Client: The SH2 domain of human growth factor receptor-bound protein 2 sets positively charged side chains beside exposed backbone and aromatic rings. How can an antibody Fv satisfy charge, hydrogen bonding and nonpolar packing at once?

The target is: WFFGKIPRAKAEEMLSKQRHDGAFLIRESESAPGDFSLSVKFGNDVQHFKVLRDGAGKYFLWVVKFNSLNELVDYHRSTSVSRNQQIFLRDIE

The starting design is: VH: QVQLQESGAGLVKPSETLSLTCGVAGGSISDYFWSWIRQPPGKGLEWIGEIHVFMGNLYNPSLKSRVTISVDTSKSQFSLKLSSVTAADTAVYYCARHGDGDSQSSYMDYWGQGTLVTVSS VL: DIQMTQSPSILSASVGDRVTITCRASQSSSNYAAWYQQKPGKAPTLVIYDHNKLYSGVPSRFSGTESGTEFTLTISSLQPDDFATYYCQQASFNTTTFGQGTKLEIK

Predicted structure:
């Protein structure tokens, strides 16, 4: 699920071809080195979430913090990434 | 530039429904989250809830049972209904746009001027 | 739910002073904070977003910092236009919460 430095538009193109809601990837920001984004297919759209960092370098989307991107991803397979809709991460095909 | 304007009745009787509409000019209503915020006279800000055309809604848990926020894309408007009002619901009501298109966008960069709604017999 | 406690509630200062307003979240982790300025009879206006990013058109004397659950808004050299009420804001998974406000008054 880690795609390195790909543009937002490429992530949207790749994920729009996926059949399942929750199909996702992690990408590096091109304009802000060291920042990560989570891109997720839902319906006919691709949603984008900033992977937030704290002063200790932990990763999070909201409040629950993780020591790695793997732990963040695994947590959000069963806990929605969105507070407005139920979106659970699923591997791309 | 995006402009937001609140409209609706400024006086509402207790137990009735408060109903407001926010008109959105100069921007695409489908591209952003939109919020309602209120401020009782002389008090602080209270977030009521938010909506996005495609990404869903969320309501303040303390108000959730009485709140409905909806969007009408054909009119470029979103609205607030707050049922069963009391004097505690007297406030200035603001509509606002969230600052970017990311799904966890939570800060508000454009605000309406606000409208006072008084709940009184 | 996240609780936001601002201090002080009222801050008296003179033009040219350096002032700091503090907001403390009830949780040890922090979502990105925002800061708003509100003048009497007007809507709030965004000053700082994402903890420390200056909103477009806001003077560079405004800055924000984050340390754990503590967020600060600093005005390095207070100007007459800066006397207003300031609110911090954060989002949790379940809600969005404003601090109770800090009124910045002329001394």
């Amino acid at each position: 699920w880690f795609f390195g430095k790909i543009p937002r538009a490429k992530a949207e193109e790749m994920l729009s071809k996926q059949r399942h809601d929750g199909a996702f990837l992690i990408r590096e920001s091109e304009s802000a080195p060291g920042d990560f984004s989570l891109s997720v297919k839902f319906g006919n759209d691709v949603q984008h979430f900033k992977v937030l960092r704290d002063g200790a370098g932990k990763y999070f989307l909201w409040v629950v913090k993780f020591n790695s991107l793997n732990e963040l991803v695994d947590y959000h397979r069963s806990t929605s990434v969105s507070r407005n809709q139920q979106i659970f991460l699923r591997d791309i095909e | 530039q995006v402009q937001l304007q609140e409209s609706g009745a400024g006086l509402v009787k207790p137990s009735e429904t408060l109903s407001l509409t926010c008109g959105v000019a100069g921007g695409s209503i489908s591209d952003y989250f939109w919020s309602w915020i209120r401020q009782p006279p002389g008090k602080g800000l209270e977030w009521i809830g938010e909506i996005h055309v495609f990404m869903g809604n969320l309501y303040n848990p303390s108000l959730k049972s009485r709140v409905t926020i909806s969007v009408d894309t054909s009119k470029s408007q979103f609205s607030l209904k707050l049922s069963s009002v009391t004097a505690a619901d007297t406030a200035v009501y603001y509509c606002a746009r969230h600052g970017d298109g990311d799904s966890q966008s939570s800060y508000m960069d454009y605000w309406g001027q606000g409208t006072l709604v008084t709940v009184s017999s | 739910d996240i609780q936001m406690t601002q201090s002080p509630s009222i801050l008296s200062a003179s033009v040219g002073d350096r002032v700091t307003i503090t907001c403390r979240a009830s949780q040890s982790s922090s979502n990105y904070a925002a800061w708003y300025q509100q003048k009497p009879g007007k809507a709030p206006t965004l000053v700082i977003y994402d903890h420390n990013k200056l909103y477009s058109g806001v003077p560079s004397r405004f800055s924000g910092t984050e340390s754990g659950t503590e967020f600060t808004l600093t005005i390095s050299s207070l100007q007459p236009d800066d006397f207003a009420t300031y609110y911090c804001q954060q989002a949790s998974f379940n809600t969005t919460t404003f601090g109770q406000g800090t009124k910045l008054e002329i001394k």

Consultant: Every structure and binding outcome here is a computed prediction, not a measurement. H: and L: mark the binder's heavy and light chains, and unprefixed residues are the target's. Numbering runs sequentially along each chain, not by an antibody scheme.

At the start, H:Glu50 pairs with Arg83, H:Asp102 with Arg8, and both H:Asp100 and L:Asp50 with Lys50. CDR-H3 hydrogen-bonds to the target's backbone, while light-chain aromatics meet Leu52 and Trp62.

Client: The first trial combines H:Phe33→Tyr and L:Phe93→Met. Would it bind better or worse than the start?

Consultant: Better, by prediction, and both replacements carry forward. In CDR-H1, phenylalanine rests against Asn84, whereas tyrosine only grazes it and Gln47. In CDR-L3, methionine keeps the old ring's contacts with Trp62 and Arg83 but gives up Ser82. Elsewhere, H:Met55 reaches Phe42 and takes over a backbone hydrogen bond to Gln85 from H:Phe54. A flexible side chain may fit better beside Trp62, but neither replacement can be credited alone.

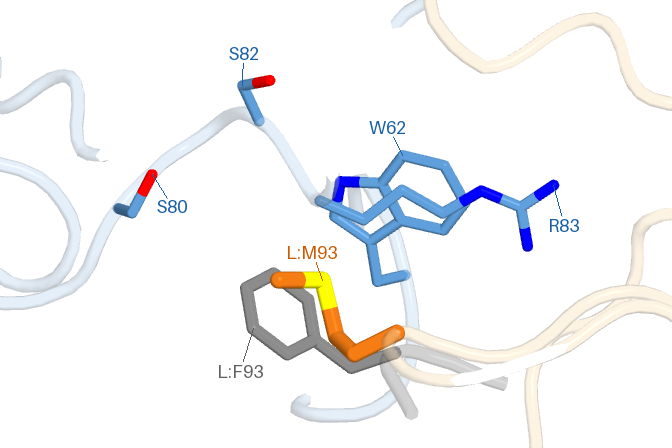
L:Phe93→Met near Trp62, Ser82 and Arg83, with the old side chain gray, the new one orange and target residues blue. Only one of the repeated predictions is pictured each time, with dashes for its possible hydrogen bonds; the text goes by what most predictions agree on, which may be fewer bonds.

Client: Is H:Gln104→Asn a gain, a loss or neutral for binding?

Consultant: A large predicted gain, making this the best design so far. Both amides sit in CDR-H3 against Phe49, Lys50 and Trp62 and hydrogen-bond to the Lys50 backbone. Asparagine also bonds to the Leu61 backbone, a link that glutamine makes in the starting design but lacks after the first trial. Being one carbon shorter, it probably holds its amide in place with less strain or less loss of freedom.

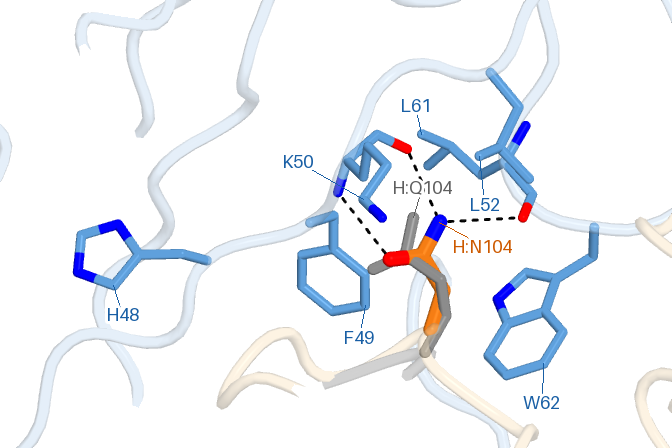
H:Gln104→Asn with Phe49, Lys50, Leu61 and Trp62.

Client: Would you rate H:Gly101→Tyr positive, negative or null for affinity?

Consultant: Negative, by prediction, so glycine stays. This CDR-H3 glycine has no lasting target contact. Tyrosine leans on Arg8, but neighboring H:Asp102 loses touch with His48. The loop may need glycine's backbone flexibility more than an added ring.

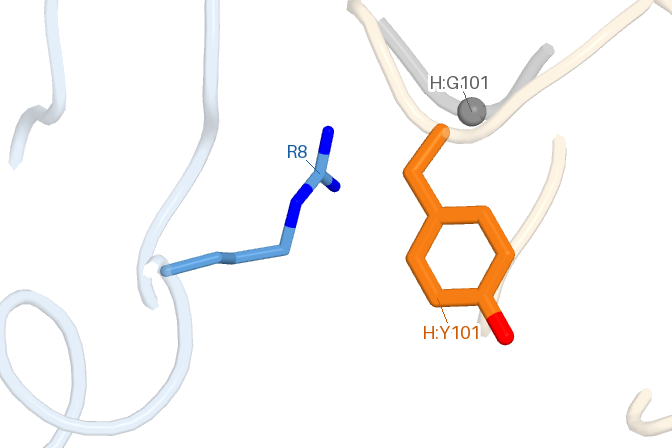
H:Gly101→Tyr with Arg8.

Client: Would L:Ser92→Thr with L:Thr96→Tyr bind better or worse than the best design so far?

Consultant: Slightly worse, as modelled, so neither is kept. Both CDR-L3 positions retain their hydrogen bonds to Arg83. The tyrosine also lies against that arginine, while L:Met93 leaves it and meets Val63. Extra bulk may disturb an already well-surrounded Arg83, though the two effects cannot be separated.

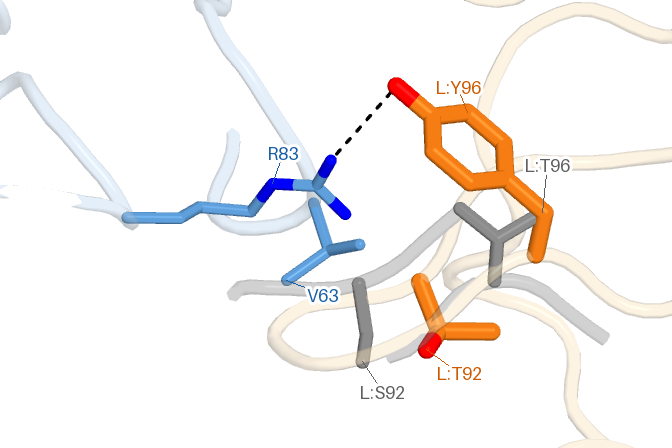
L:Ser92→Thr and L:Thr96→Tyr with Val63 and Arg83.

Client: Gain, loss or neutral for L:Tyr32→Leu?

Consultant: Neutral is the prediction, and tyrosine stays. From CDR-L1 it touches Leu52, Arg53 and Phe60 and hydrogen-bonds to the Arg53 backbone. Leucine keeps only Leu52 of these but finds Trp62, while L:Ser30 bonds to Lys65. The new contacts plausibly offset the lost ones.

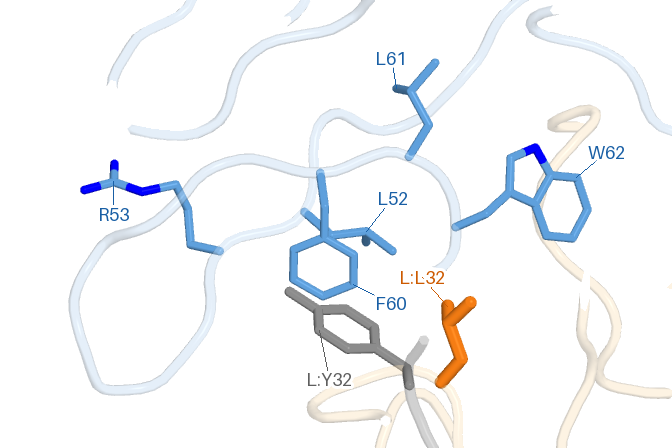
L:Tyr32→Leu with Leu52, Arg53, Phe60 and Trp62.

Client: How does H:Phe54→Tyr with H:Met55→Trp rate for affinity?

Consultant: It is expected to be negative, and both are dropped. In CDR-H2, methionine lies among Phe42, Gln47, Gln85 and Ile87, with a backbone hydrogen bond to Gln85. Tryptophan retains only Gln47. Meanwhile, the phenylalanine's contact with Asp45 fades to a light touch with tyrosine. The rigid indole may be too bulky here, but this trial alone cannot assign blame.

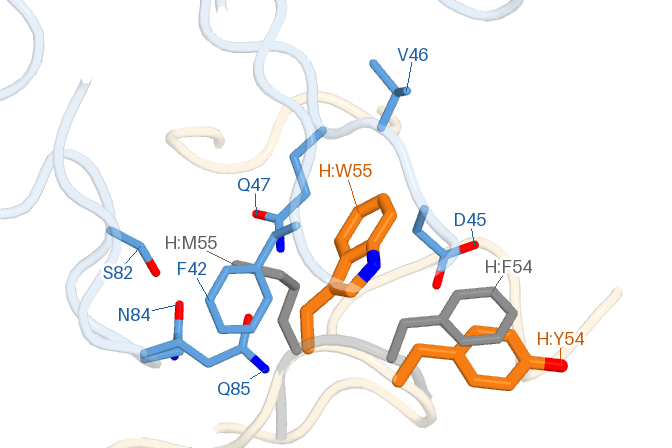
H:Phe54→Tyr and H:Met55→Trp with Phe42, Asp45, Gln47 and Gln85.

Client: Would H:Ser103→Asn bind better or worse?

Consultant: Neither; predicted binding is about the same, so serine remains. Either residue in this CDR-H3 position bonds to Gln47, touches Phe49 and pairs backbone to backbone with His48. Asparagine adds a hydrogen bond to the His48 backbone without evident benefit, suggesting that the shared contacts matter most.

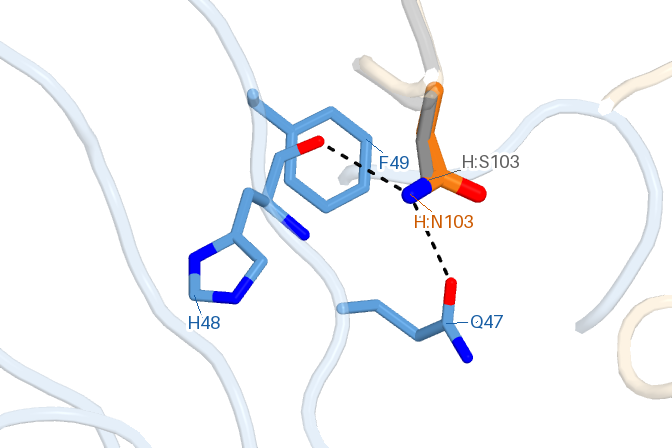
H:Ser103→Asn with Gln47, His48 and Phe49.

Client: What label does H:Gly56→Asp get?

Consultant: Neutral, as computed, and it is not adopted. Glycine in CDR-H2 just skims Asn84 and Gln85. Aspartate makes a backbone hydrogen bond to Asn84 and also bonds to Gln85, but H:Met55 loses its own bond to Gln85. That exchange, plus the cost of stripping water from a carboxylate, may cancel any benefit.

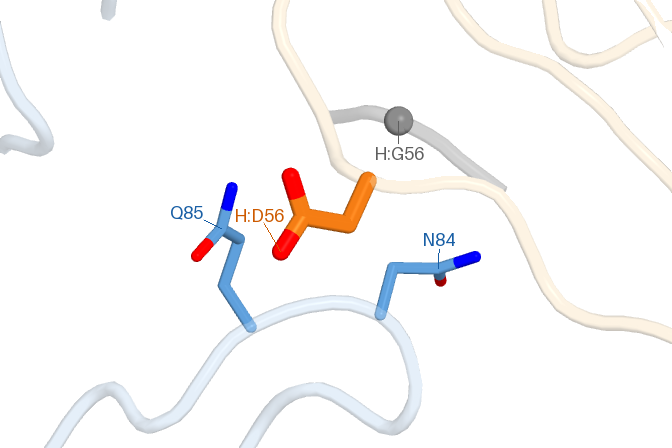
H:Gly56→Asp with Asn84 and Gln85.

Client: Is L:Lys53→Arg positive, negative or null?

Consultant: Most likely null for predicted affinity, so lysine stays. This CDR-L2 lysine hardly reaches Asp35, whereas arginine forms a salt bridge with it. Ion pairs often yield little where water competes for both charges, which may be the case at this target loop.

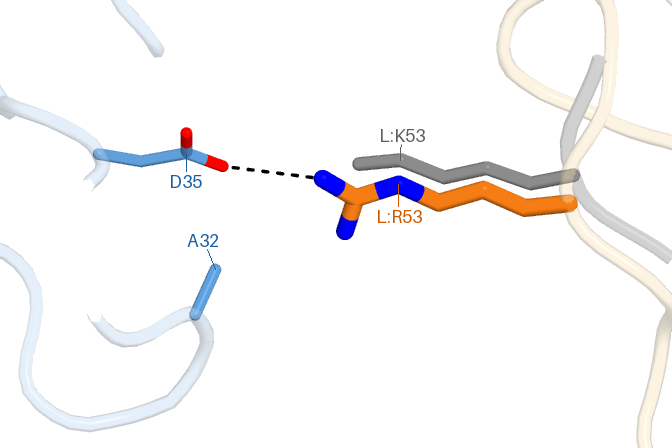
L:Lys53→Arg with Ala32 and Asp35.

Client: Does L:Asn31→Ala bind better or worse than the best design so far?

Consultant: About the same in the model, and asparagine is retained. Its backbone hydrogen bond with the Trp62 backbone gives way to a nonpolar contact between alanine and Phe60, while L:Glu66 bonds to the Gly55 backbone. The amide side chain seems dispensable at this CDR-L1 position.

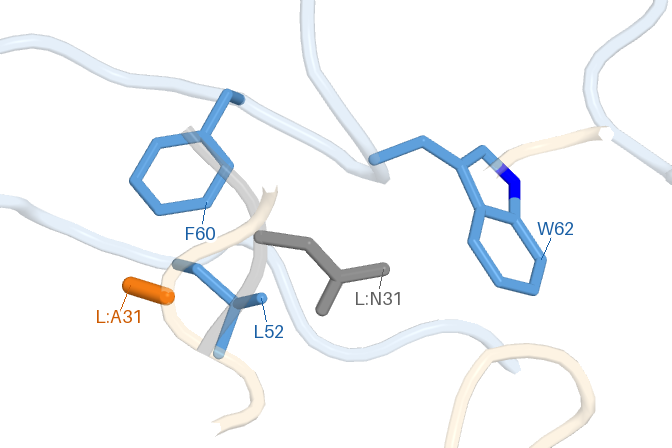
L:Asn31→Ala with Leu52, Phe60 and Trp62.

Client: Is H:Phe54→Tyr alone a gain, a loss or neutral?

Consultant: Predicted neutral, so phenylalanine stays. Either ring rests against Asp45, and the hydroxyl finds no bonding partner on the target. This suggests that the earlier paired loss comes from H:Met55→Trp, alone or in combination with the tyrosine.

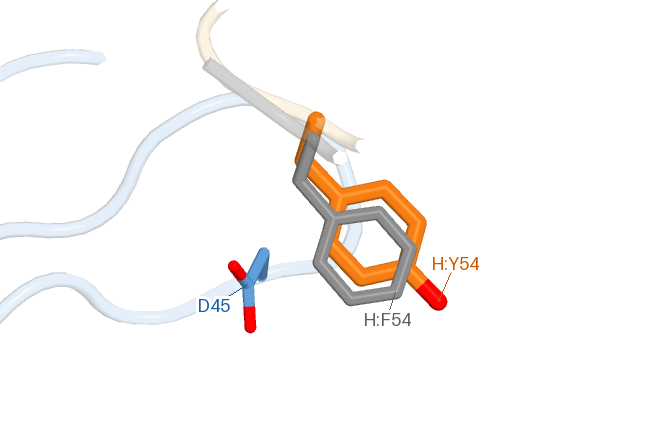
H:Phe54→Tyr with Asp45.

Client: How would you rate L:Ser28→Val?

Consultant: Null is the expectation, and it is set aside. Serine in CDR-L1 only brushes Val63, and valine makes no persistent contact. The position appears too peripheral for a nonpolar group to find anything to cover.

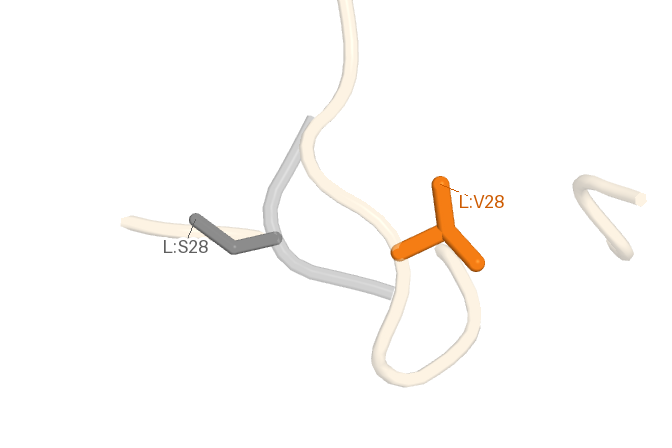
L:Ser28→Val, with the old binder laid onto the new pose and no target residue close enough to draw.

Client: Would H:Met55→Ile bind better or worse?

Consultant: Worse, by prediction, so it is not carried forward. Isoleucine keeps Gln47 and the backbone bond to Gln85 and touches Asn84, but loses Phe42 and Ile87. Hydrogen bonds from H:Glu50 to Asn84 and from L:Thr95 to Arg83 also disappear. A shorter, branched side chain may shift the binder, so being hydrophobic seems insufficient here.

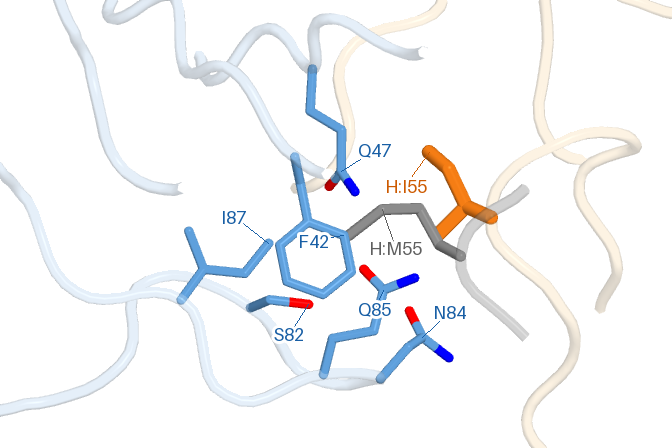
H:Met55→Ile with Phe42, Gln47, Asn84, Gln85 and Ile87.

Client: Gain, loss or neutral for H:Met55→His?

Consultant: A slight predicted gain, and it is kept. Histidine stays against Gln47, gives up methionine's contacts with Phe42, Gln85 and Ile87, and hydrogen-bonds to Asp45. Tryptophan and isoleucine also lose Phe42 and Ile87 but make no such bond, so this polar partner may be what repays the lost packing.

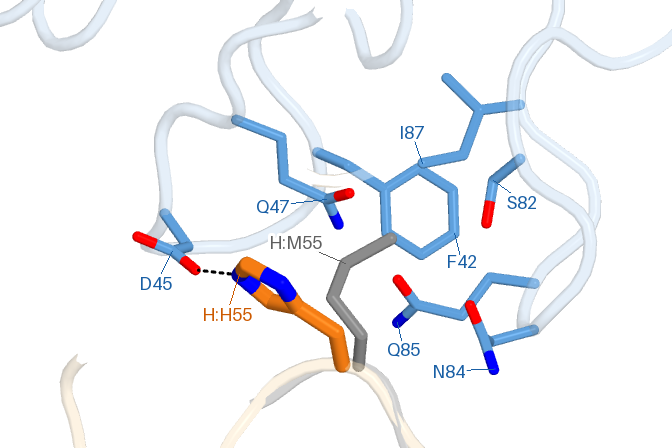
H:Met55→His with Phe42, Asp45, Gln47, Gln85 and Ile87.

Client: Which design is best overall?

Consultant: The one carrying H:Phe33→Tyr, H:Met55→His, H:Gln104→Asn and L:Phe93→Met. It is predicted to bind far better than the start, with a confidently modelled interface in which H:Tyr33 now hydrogen-bonds to Asn84.

Its sequence is: VH: QVQLQESGAGLVKPSETLSLTCGVAGGSISDYYWSWIRQPPGKGLEWIGEIHVFHGNLYNPSLKSRVTISVDTSKSQFSLKLSSVTAADTAVYYCARHGDGDSNSSYMDYWGQGTLVTVSS VL: DIQMTQSPSILSASVGDRVTITCRASQSSSNYAAWYQQKPGKAPTLVIYDHNKLYSGVPSRFSGTESGTEFTLTISSLQPDDFATYYCQQASMNTTTFGQGTKLEIK

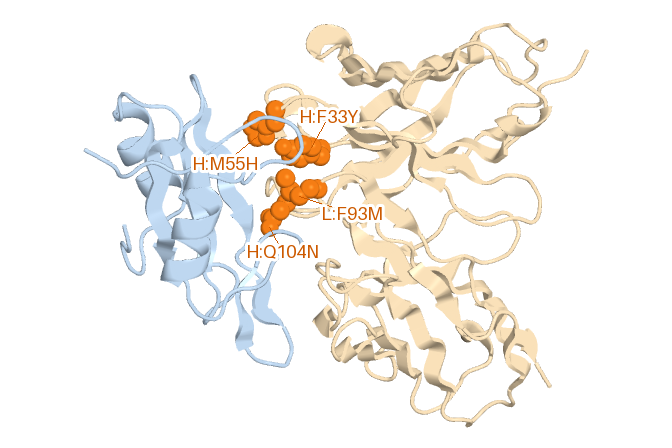
The whole final complex, with the target pale blue, the binder pale orange and side chains that differ from the start as orange spheres.

Client: What does this target want from a binder?

Consultant: The predictions most clearly favor a short amide, H:Asn104, lying against Phe49 and Trp62 and bonding to the backbone of Lys50 and Leu61. They slightly prefer H:His55, which reaches Asp45, to methionine. H:Tyr33 by Asn84 and L:Met93 by Trp62 and Arg83 are favored as a pair.

The favored design also keeps acidic residues facing Arg8, Lys50 and Arg83, although no trial replaces them. H:Ser103 pairs with the His48 backbone, and L:Tyr32 covers Leu52, with asparagine and leucine respectively serving about as well.

The predictions discourage tyrosine in place of H:Gly101, isoleucine and probably tryptophan in place of H:Met55, and, mildly, added bulk around Arg83. Extra hydrogen bonds or salt bridges often change little. What they favor is a side chain whose length and shape reach a partner while leaving neighboring contacts intact.